Nanobody design against a MoaD/ThiS family protein

The target was a MoaD/ThiS family protein from the TACK group of archaea. Its sequence was: MKVKARFVGSLRTLSGKEVLNLELQKPLSLLEVMKKIAKDRPKLRQSFAVLQPRKSRTAMLILVNGREVSVLNGLETTIKNGDEVVFVPVLHGG

The site centred on hydrophobic strand residues of the target: Val8, Leu61, Leu63, Val86, Val88, Pro89 and Val90. It also took in Arg6 and Glu84 on the strands, Arg12 on a helix, and the loop residues Gly9, Asn65, Gly66, Arg67 and Glu68.

The starting binder was a 112-residue nanobody: EVQLVESGGGLVQAGGSLRLSCVASGISSGIYVYAWYRQPPGNERDWVATIVDDLKEYADSVKGRFTVSRDNAKNTLYLQMNSLEPEDTATYYCWDIVNKIWGQGTLVTVSS

Structure prediction before any mutation:
């Protein structure tokens, strides 16, 4: 299976590339895809606060094929062949 | 406070074109993250397109026909709709993904 992970803004530096092309053996949840991406990328793992429960509020939006995950299944959203996952840093006041 | 106002809707014949605008006021800083949705009569809102900075994504039903763009100087999001079909008839909304704010919508009617 082929999946694209795209990083916007400052996240490009942390990921090392604007786009990572992922090969998966089977459909995975978004959370599992994020764990695979972060495995060898410690600075990116810090930005993925959802992987570190009890951290302060994350300032990141995640889109799957252009739709924000809160209108899908959140971190349980199934990622399948041809999907593109976009990670967007969001800075809010406070 | 961010507010969104859509315009440019109207009646158009199949095969025609329209350009929708969404003017944002109450400007917020950060990455520009907006979407277009549409609600056909009697149906739920369907995703049409998303723009994130310079990245653009489209629903399969509109790829090749619709183009999303922005003009930062005017704080305006555009949706260029070409080769319109009767199935494109809907109220079109812009959506600020960051602030979770909907516009009031603009009606597009495509006749045969």
């Amino acid at each position: 299976m082929k999946v694209k992970a795209r990083f916007v803004g400052s996240l490009r530096t942390l990921s090392g590339k604007e786009v990572l092309n992922l090969e998966l053996q089977k459909p995975l949840s978004l959370l599992e895809v994020m764990k695979k991406i972060a495995k060898d990328r410690p600075k990116l793992r810090q930005s993925f606060a959802v992987l570190q429960p009890r951290k302060s509020r994350t300032a990141m939006l995640i889109l799957v094929n252009g739709r924000e995950v809160s209108v899908l299944n959140g971190l349980e959203t199934t990622i399948k062949n041809g999907d593109e996952v976009v990670f967007v840093p969001v800075l809010h006041g406070g | 406070e961010v507010q969104l106002v859509e315009s440019g809707g109207g009646l158009v014949q199949a095969g025609g074109s329209l350009r929708l605008s969404c003017v944002a006021s109450g400007i917020s800083s950060g990455i520009y993250v907006y979407a277009w949705y549409r609600q056909p009569p009697g149906n739920e809102r369907d995703w049409v397109a998303t723009i994130v900075d310079d990245l653009k994504e489209y629903a399969d039903s509109v790829k090749g026909r619709f183009t999303v763009s922005r003009d930062n100087a005017k704080n305006t999001l555009y949706l260029q709709m070409n080769s319109l079909e009767p199935e494109d008839t809907a109220t079109y909304y812009c959506w600020d993904i960051v602030n979770k704010i909907w516009g009031q919508g603009t009606l597009v009617t495509v006749s045969s």

Numbering runs sequentially along each chain, with no antibody scheme. All structures and outcomes here were computed rather than measured, and real binding may differ. Each mutant was built on the best design so far, and its substitutions were kept only where stated.

Changing binder Val33 to Tyr and Ile97 to Tyr brought predicted binding down from that of the starting design. Val33, in CDR1, had grazed target Leu61 and Val88, while Ile97, in CDR3, had rested against target Glu68. The mutant could not be placed reliably on the target. Two aromatic rings may have been too bulky, but neither could be blamed individually.

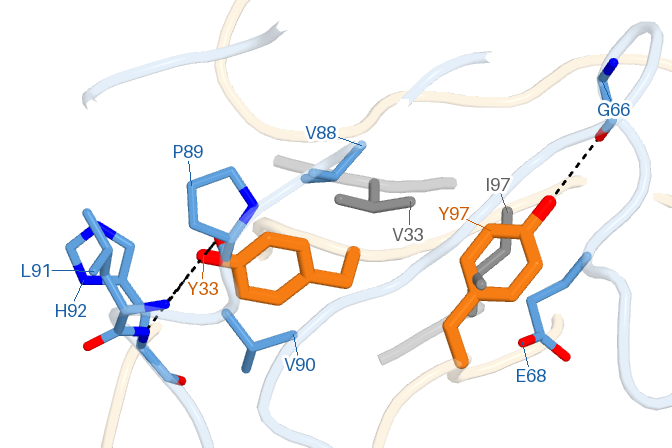
Binder Val33 to Tyr and Ile97 to Tyr, with old side chains in gray, new ones in orange, and target residues including Glu68, Val88 and Pro89 in blue. Here and below, any dashes link polar atoms that lie close in one sampled model; a bond that most other predictions lack is treated as absent in the text.

Carrying Leu55 to Ala and Lys100 to Arg, the binder was predicted to bind less readily. Leu55, in CDR2, had leaned on target Arg6 and Val86, and Lys100, in CDR3, had formed a salt bridge with target Glu68. The new binding mode was uncertain. Since arginine preserves the charge, the hydrophobic surface lost with alanine seemed the likelier cause.

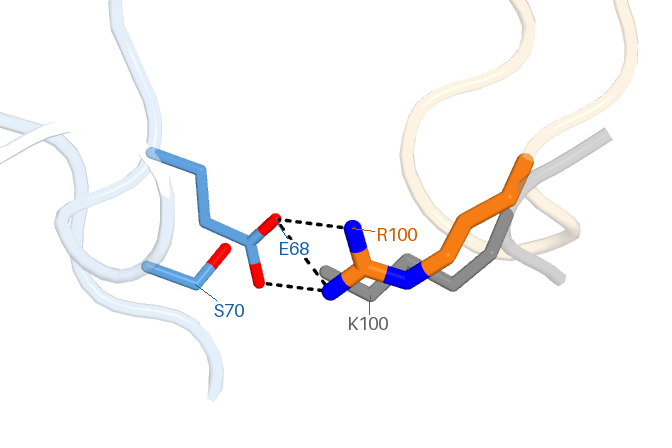
Binder Lys100 to Arg, with target Glu68 and Ser70.

The predicted affinity conferred by Ile31 to Leu roughly equalled that of the starting design, which was retained. Ile31, in CDR1, had nestled against target Val8, Val88 and Pro89, whereas leucine found no consistent partner. The contacts did not explain why this loss cost so little.

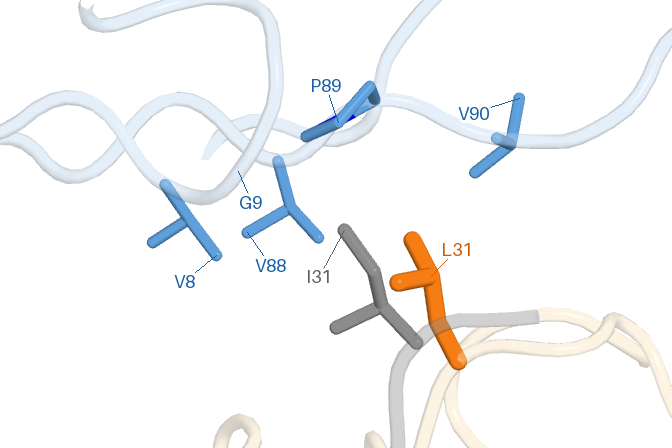
Binder Ile31 to Leu, with target Val8, Val88 and Pro89.

With Ile31 to Val, Thr50 to His and Ile97 to Tyr in place, the binder was predicted to fall far short of the starting design. Thr50, in CDR2, had lain against target Gly66 and hydrogen bonded to its backbone, while both isoleucines had supplied packing. No dependable complex emerged. Histidine may have fitted poorly so near the target backbone, though the other substitutions could also have contributed.

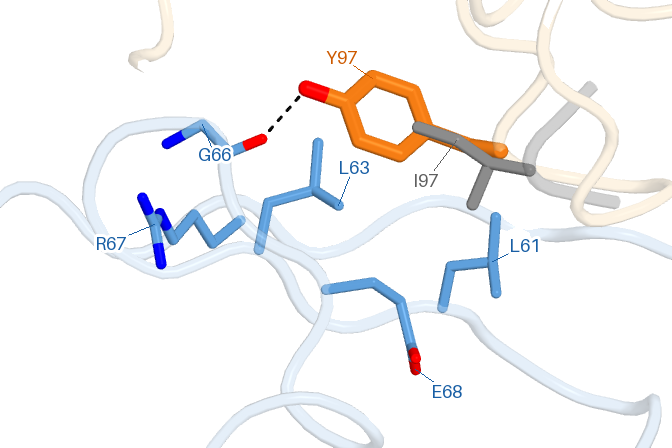
Binder Ile97 to Tyr, with target Leu61, Leu63 and Glu68.

Ile31 to Ala with Val52 to Lys seemed to leave the computed affinity much lower. Ile31 and the CDR2 residue Val52 had both covered target Val8 and Val88. The mutant's position was unresolved, but alanine offers less surface, and lysine would probably have brought an unpaired charge onto this hydrophobic patch.

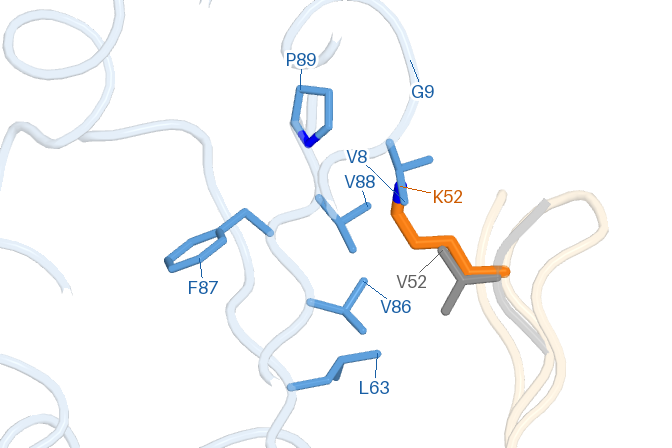
Binder Val52 to Lys laid onto the earlier design's pose, with target Val8, Leu63 and Val88.

The Glu57 to Ser mutant showed better predicted binding and became the best design so far. Glu57, in CDR2, had touched target Gly66 but held its negative charge close to target Glu84. Serine only brushed Gly66, and binder Val52 gained a contact with target Leu63. Relief of charge repulsion probably outweighed the packing given up.

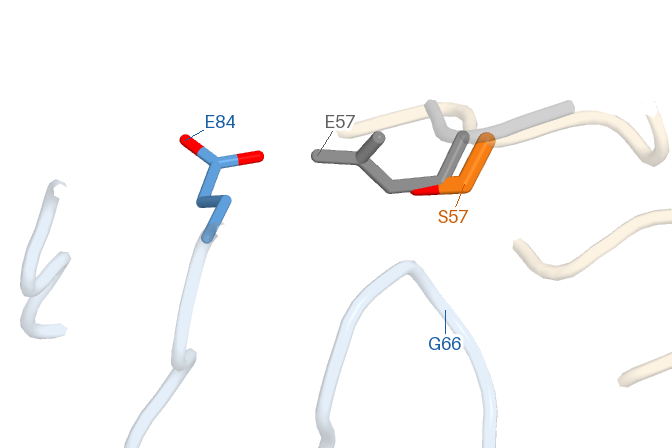
Binder Glu57 to Ser, with target Gly66 and Glu84.

Adding Val52 to Thr, Ile97 to Phe and Lys100 to Thr to the Ser57 design sent predicted binding sharply down. Val52 had contacted target Val8, Leu63 and Val88, Ile97 had met target Leu61 and Glu68, and Lys100 had paired with that same glutamate. With no trustworthy structure, the added polarity, the larger ring and the missing charge all remained possible causes.

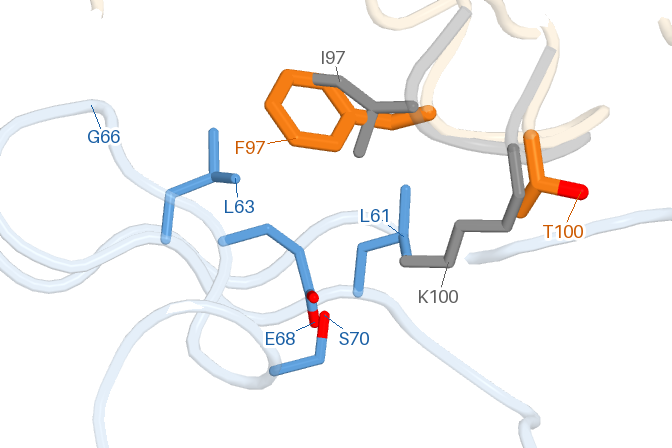
Binder Ile97 to Phe and Lys100 to Thr, with target Leu61, Leu63 and Glu68.

Given Thr50 to Asn alone, the binder was expected to bind far less readily. Threonine had provided both packing and a backbone hydrogen bond at target Gly66, and the mutant had no well-defined placement. Asparagine can also form hydrogen bonds, so the result suggested that this spot needed the short reach and geometry of a hydroxyl side chain.

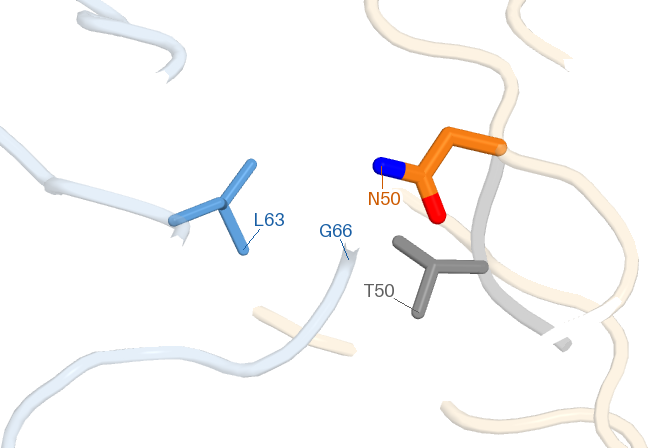
Binder Thr50 to Asn, with target Leu63 and Gly66.

The modelled affinity with Val52 to Leu and Leu55 to Thr trailed that of the best design so far by a wide margin. The original pair had spanned target Arg6, Val8, Leu63, Val86 and Val88, and the new contacts could not be established. Leucine may have been too long at position 52, or threonine too polar at 55.

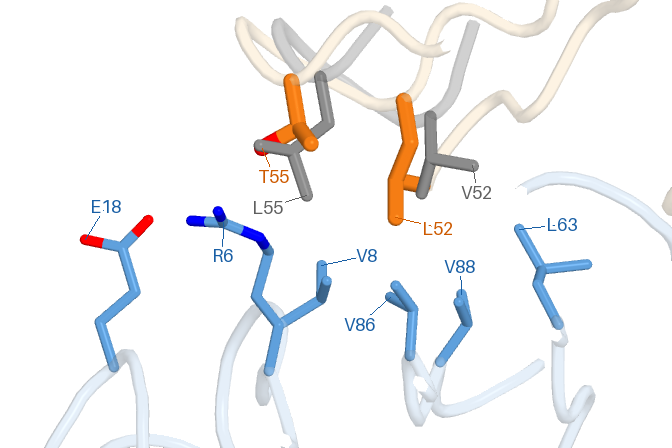
Binder Val52 to Leu and Leu55 to Thr, with target Arg6, Val8, Val86 and Val88.

With Ile31 to Asp, Leu55 to Trp and Lys100 to Ser in place, the binder was predicted to underperform the Ser57 design. Tryptophan kept leucine's contacts with target Arg6 and Val86 and added Gly66. However, Asp31 lost the hydrophobic packing, Ser100 lost the salt bridge, and binder Val52 parted from target Leu63. Those losses apparently outweighed anything the larger ring offered.

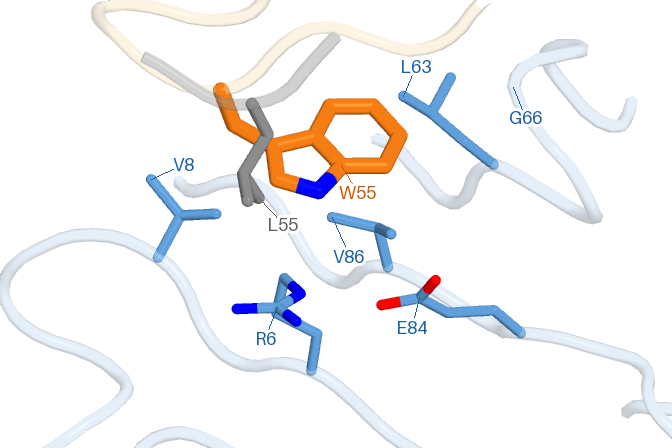
Binder Leu55 to Trp, with target Arg6, Gly66 and Val86.

Together, Ile31 to Leu, Ser57 to Gly and Ile97 to Arg appeared to leave predicted affinity far lower. No credible arrangement of the complex was found. Leu31 had been tolerated earlier and Ser57 had hardly touched the target, which cast suspicion on a charged arginine beside target Leu61, or on glycine loosening CDR2.

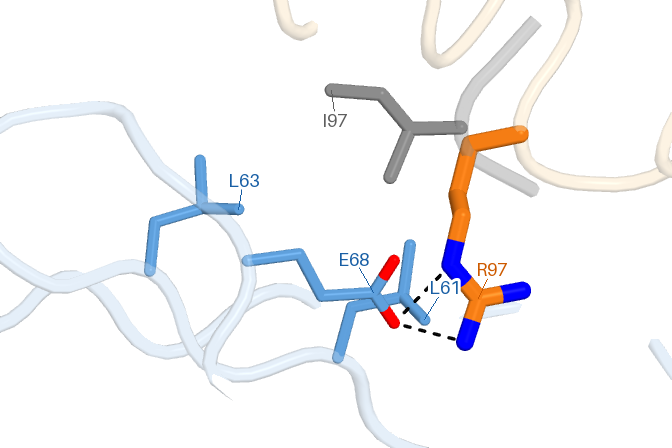
Binder Ile97 to Arg, with target Leu61, Leu63 and Glu68.

The mutant combining Thr50 to Ser and Lys100 to Leu showed poorer computed binding. Serine preserved threonine's packing and hydrogen bond at target Gly66, although binder Trp47, in the framework, lost its own hydrogen bond to that backbone. Leu100 made no lasting contact, so the missing salt bridge to target Glu68 was a plausible explanation.

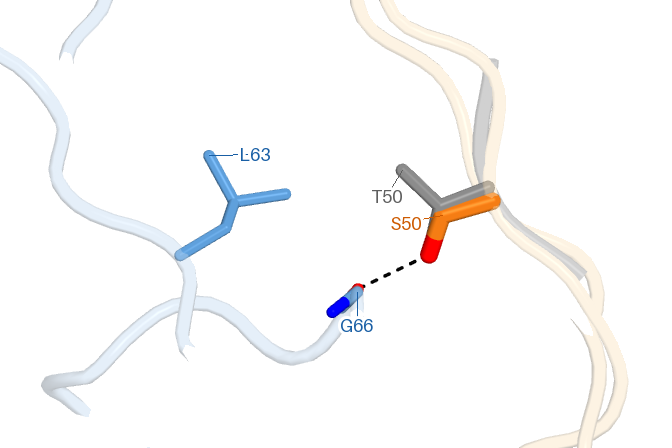
Binder Thr50 to Ser, with target Leu63 and Gly66.

Val33 to Met, Thr50 to His and Val52 to Trp on the binder took predicted binding steeply down. The original residues had sat against target Leu61, Gly66 and the patch around Val8, respectively. Every replacement was larger, so crowding was a reasonable guess, but the modelled complex was too uncertain to confirm it.

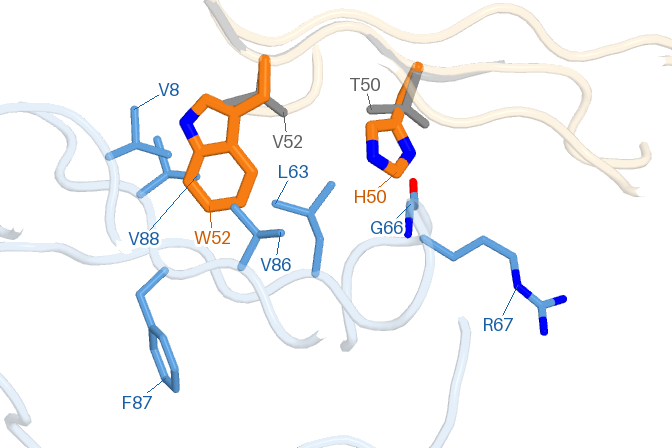
Binder Val52 to Trp and Thr50 to His laid onto the earlier design's pose, with target Val8, Leu63, Gly66 and Val88.

Bearing Thr50 to Asn, Val52 to Trp and Ile97 to Ser, the binder was predicted to engage the target much less readily. It took up no clear orientation. Asn50 had been damaging alone and may have been enough. Tryptophan could also have crowded the target's strands, and serine offered little to replace isoleucine against target Leu61 and Glu68.

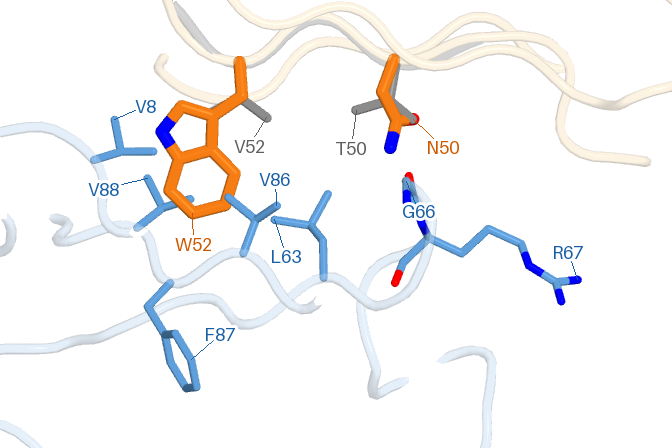
Binder Val52 to Trp and Thr50 to Asn laid onto the earlier design's pose, with target Leu63, Gly66 and Val86.

The expected affinity with Val52 to Tyr and Val98 to Tyr lagged far behind that of the best design so far. Val52 had fitted among target Val8, Leu63 and Val88, and Val98, in CDR3, had touched target Val90. Where the tyrosines would lie was unclear, but one or both may have been too large for spaces that suited valine.

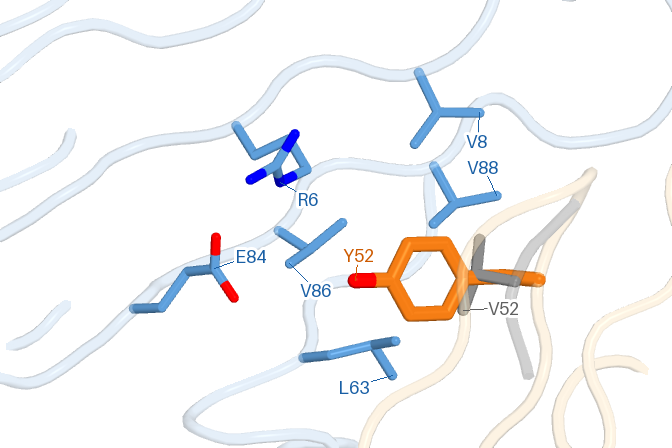
Binder Val52 to Tyr, with target Val8, Leu63, Val86 and Val88.

With Ser57 to Tyr and Ile97 to Leu in place, the binder was predicted to outbind the Ser57 design, and both substitutions were carried forward. Where serine had only skimmed target Gly66, tyrosine lay across target Asn65, Gly66, Glu84 and Val86 and hydrogen bonded to Glu84. Leu97 touched target Leu61, Leu63 and Glu68 only lightly. Binder Trp47 also lost its hydrogen bond to target Gly66, and binder Val52 its contact with target Val88. Tyrosine thus looked the likelier source of the gain, though it was not tested alone.

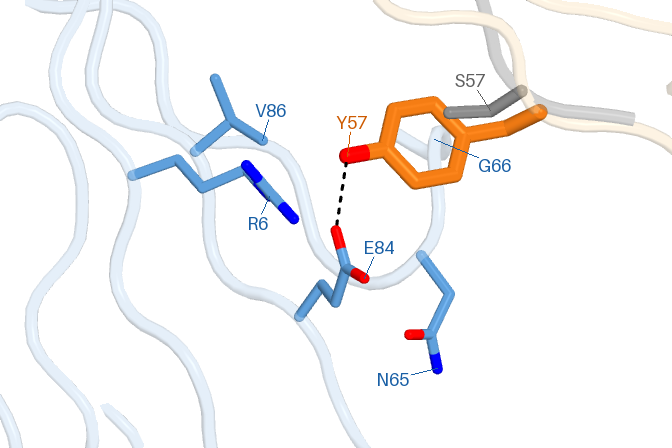
Binder Ser57 to Tyr, with target Asn65, Gly66, Glu84 and Val86.

Ile31 to Val with Tyr57 to Leu seemed to leave modelled affinity much lower. Leu57 kept only the contact with target Gly66 and had no hydroxyl to offer target Glu84. Val31 merely grazed target Val88, Pro89 and Val90 and no longer reached Val8. This was consistent with an important role for the tyrosine, although both positions lost packing.

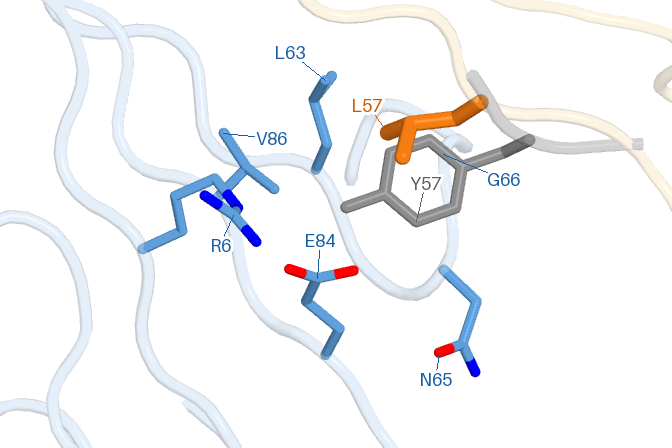
Binder Tyr57 to Leu, with target Asn65, Gly66, Glu84 and Val86.

The mutant with Leu55 to Val, Val98 to Ile and Lys100 to Arg showed better predicted binding, and all three were kept. Val55 held on to target Arg6 but not Val86, Ile98 only brushed target Val88 and Val90, and Arg100 maintained the salt bridge to target Glu68. Binder Leu97 settled more firmly against target Leu63 and Glu68, while binder Val33 left target Leu61. A better seated CDR3 may have helped, but these mixed changes did not clearly explain the gain.

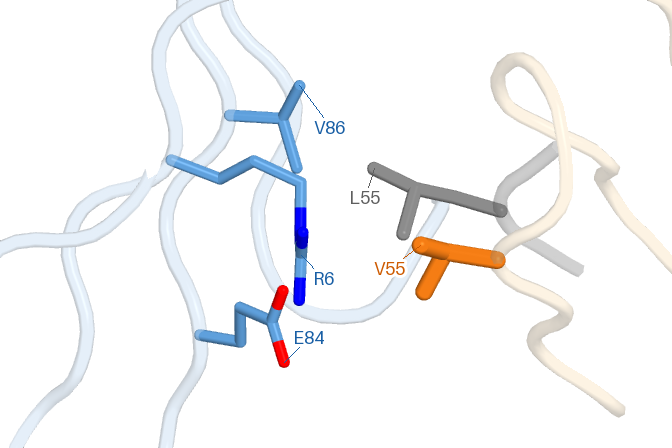
Binder Leu55 to Val, with target Arg6, Glu84 and Val86.

That mutant was the best design overall, with the sequence: EVQLVESGGGLVQAGGSLRLSCVASGISSGIYVYAWYRQPPGNERDWVATIVDDVKYYADSVKGRFTVSRDNAKNTLYLQMNSLEPEDTATYYCWDLINRIWGQGTLVTVSS

It differed from the start by Leu55 to Val, Glu57 to Tyr, Ile97 to Leu, Val98 to Ile and Lys100 to Arg. Its predicted binding was far better than that of the starting design, and its interface was modelled with confidence.

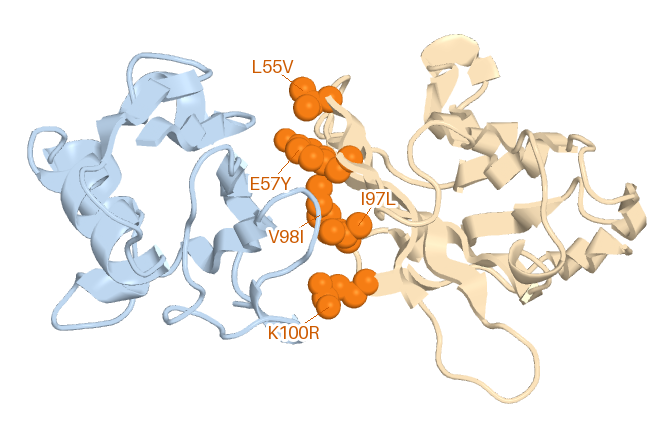
The whole final complex, with the target in pale blue, the binder in pale orange, and side chains that differ from the start as orange spheres.

Overall, the predictions favored compact hydrophobic side chains over the target's strands. In the final design, binder Ile31, Val33 and Val52 covered target Val8, Val86, Val88 and Pro89, binder Leu97 met target Leu61 and Leu63, and binder Val55 rested on target Arg6. Leucine was also tolerated at position 31.

Around that patch, the predictions favored three polar pairings: a small hydroxyl residue at binder position 50, preferably threonine, for the backbone of target Gly66; tyrosine at 57 for target Glu84 and its neighbors; and arginine or lysine at 100 for target Glu68, which also accepted a hydrogen bond from binder Trp95.

The clearest things to avoid on the binder were glutamate at 57 and asparagine at 50. Every mutant that replaced Val52, removed the positive charge at 100, or put an aromatic or polar residue at 97 was also predicted to bind worse, although those substitutions always came with others.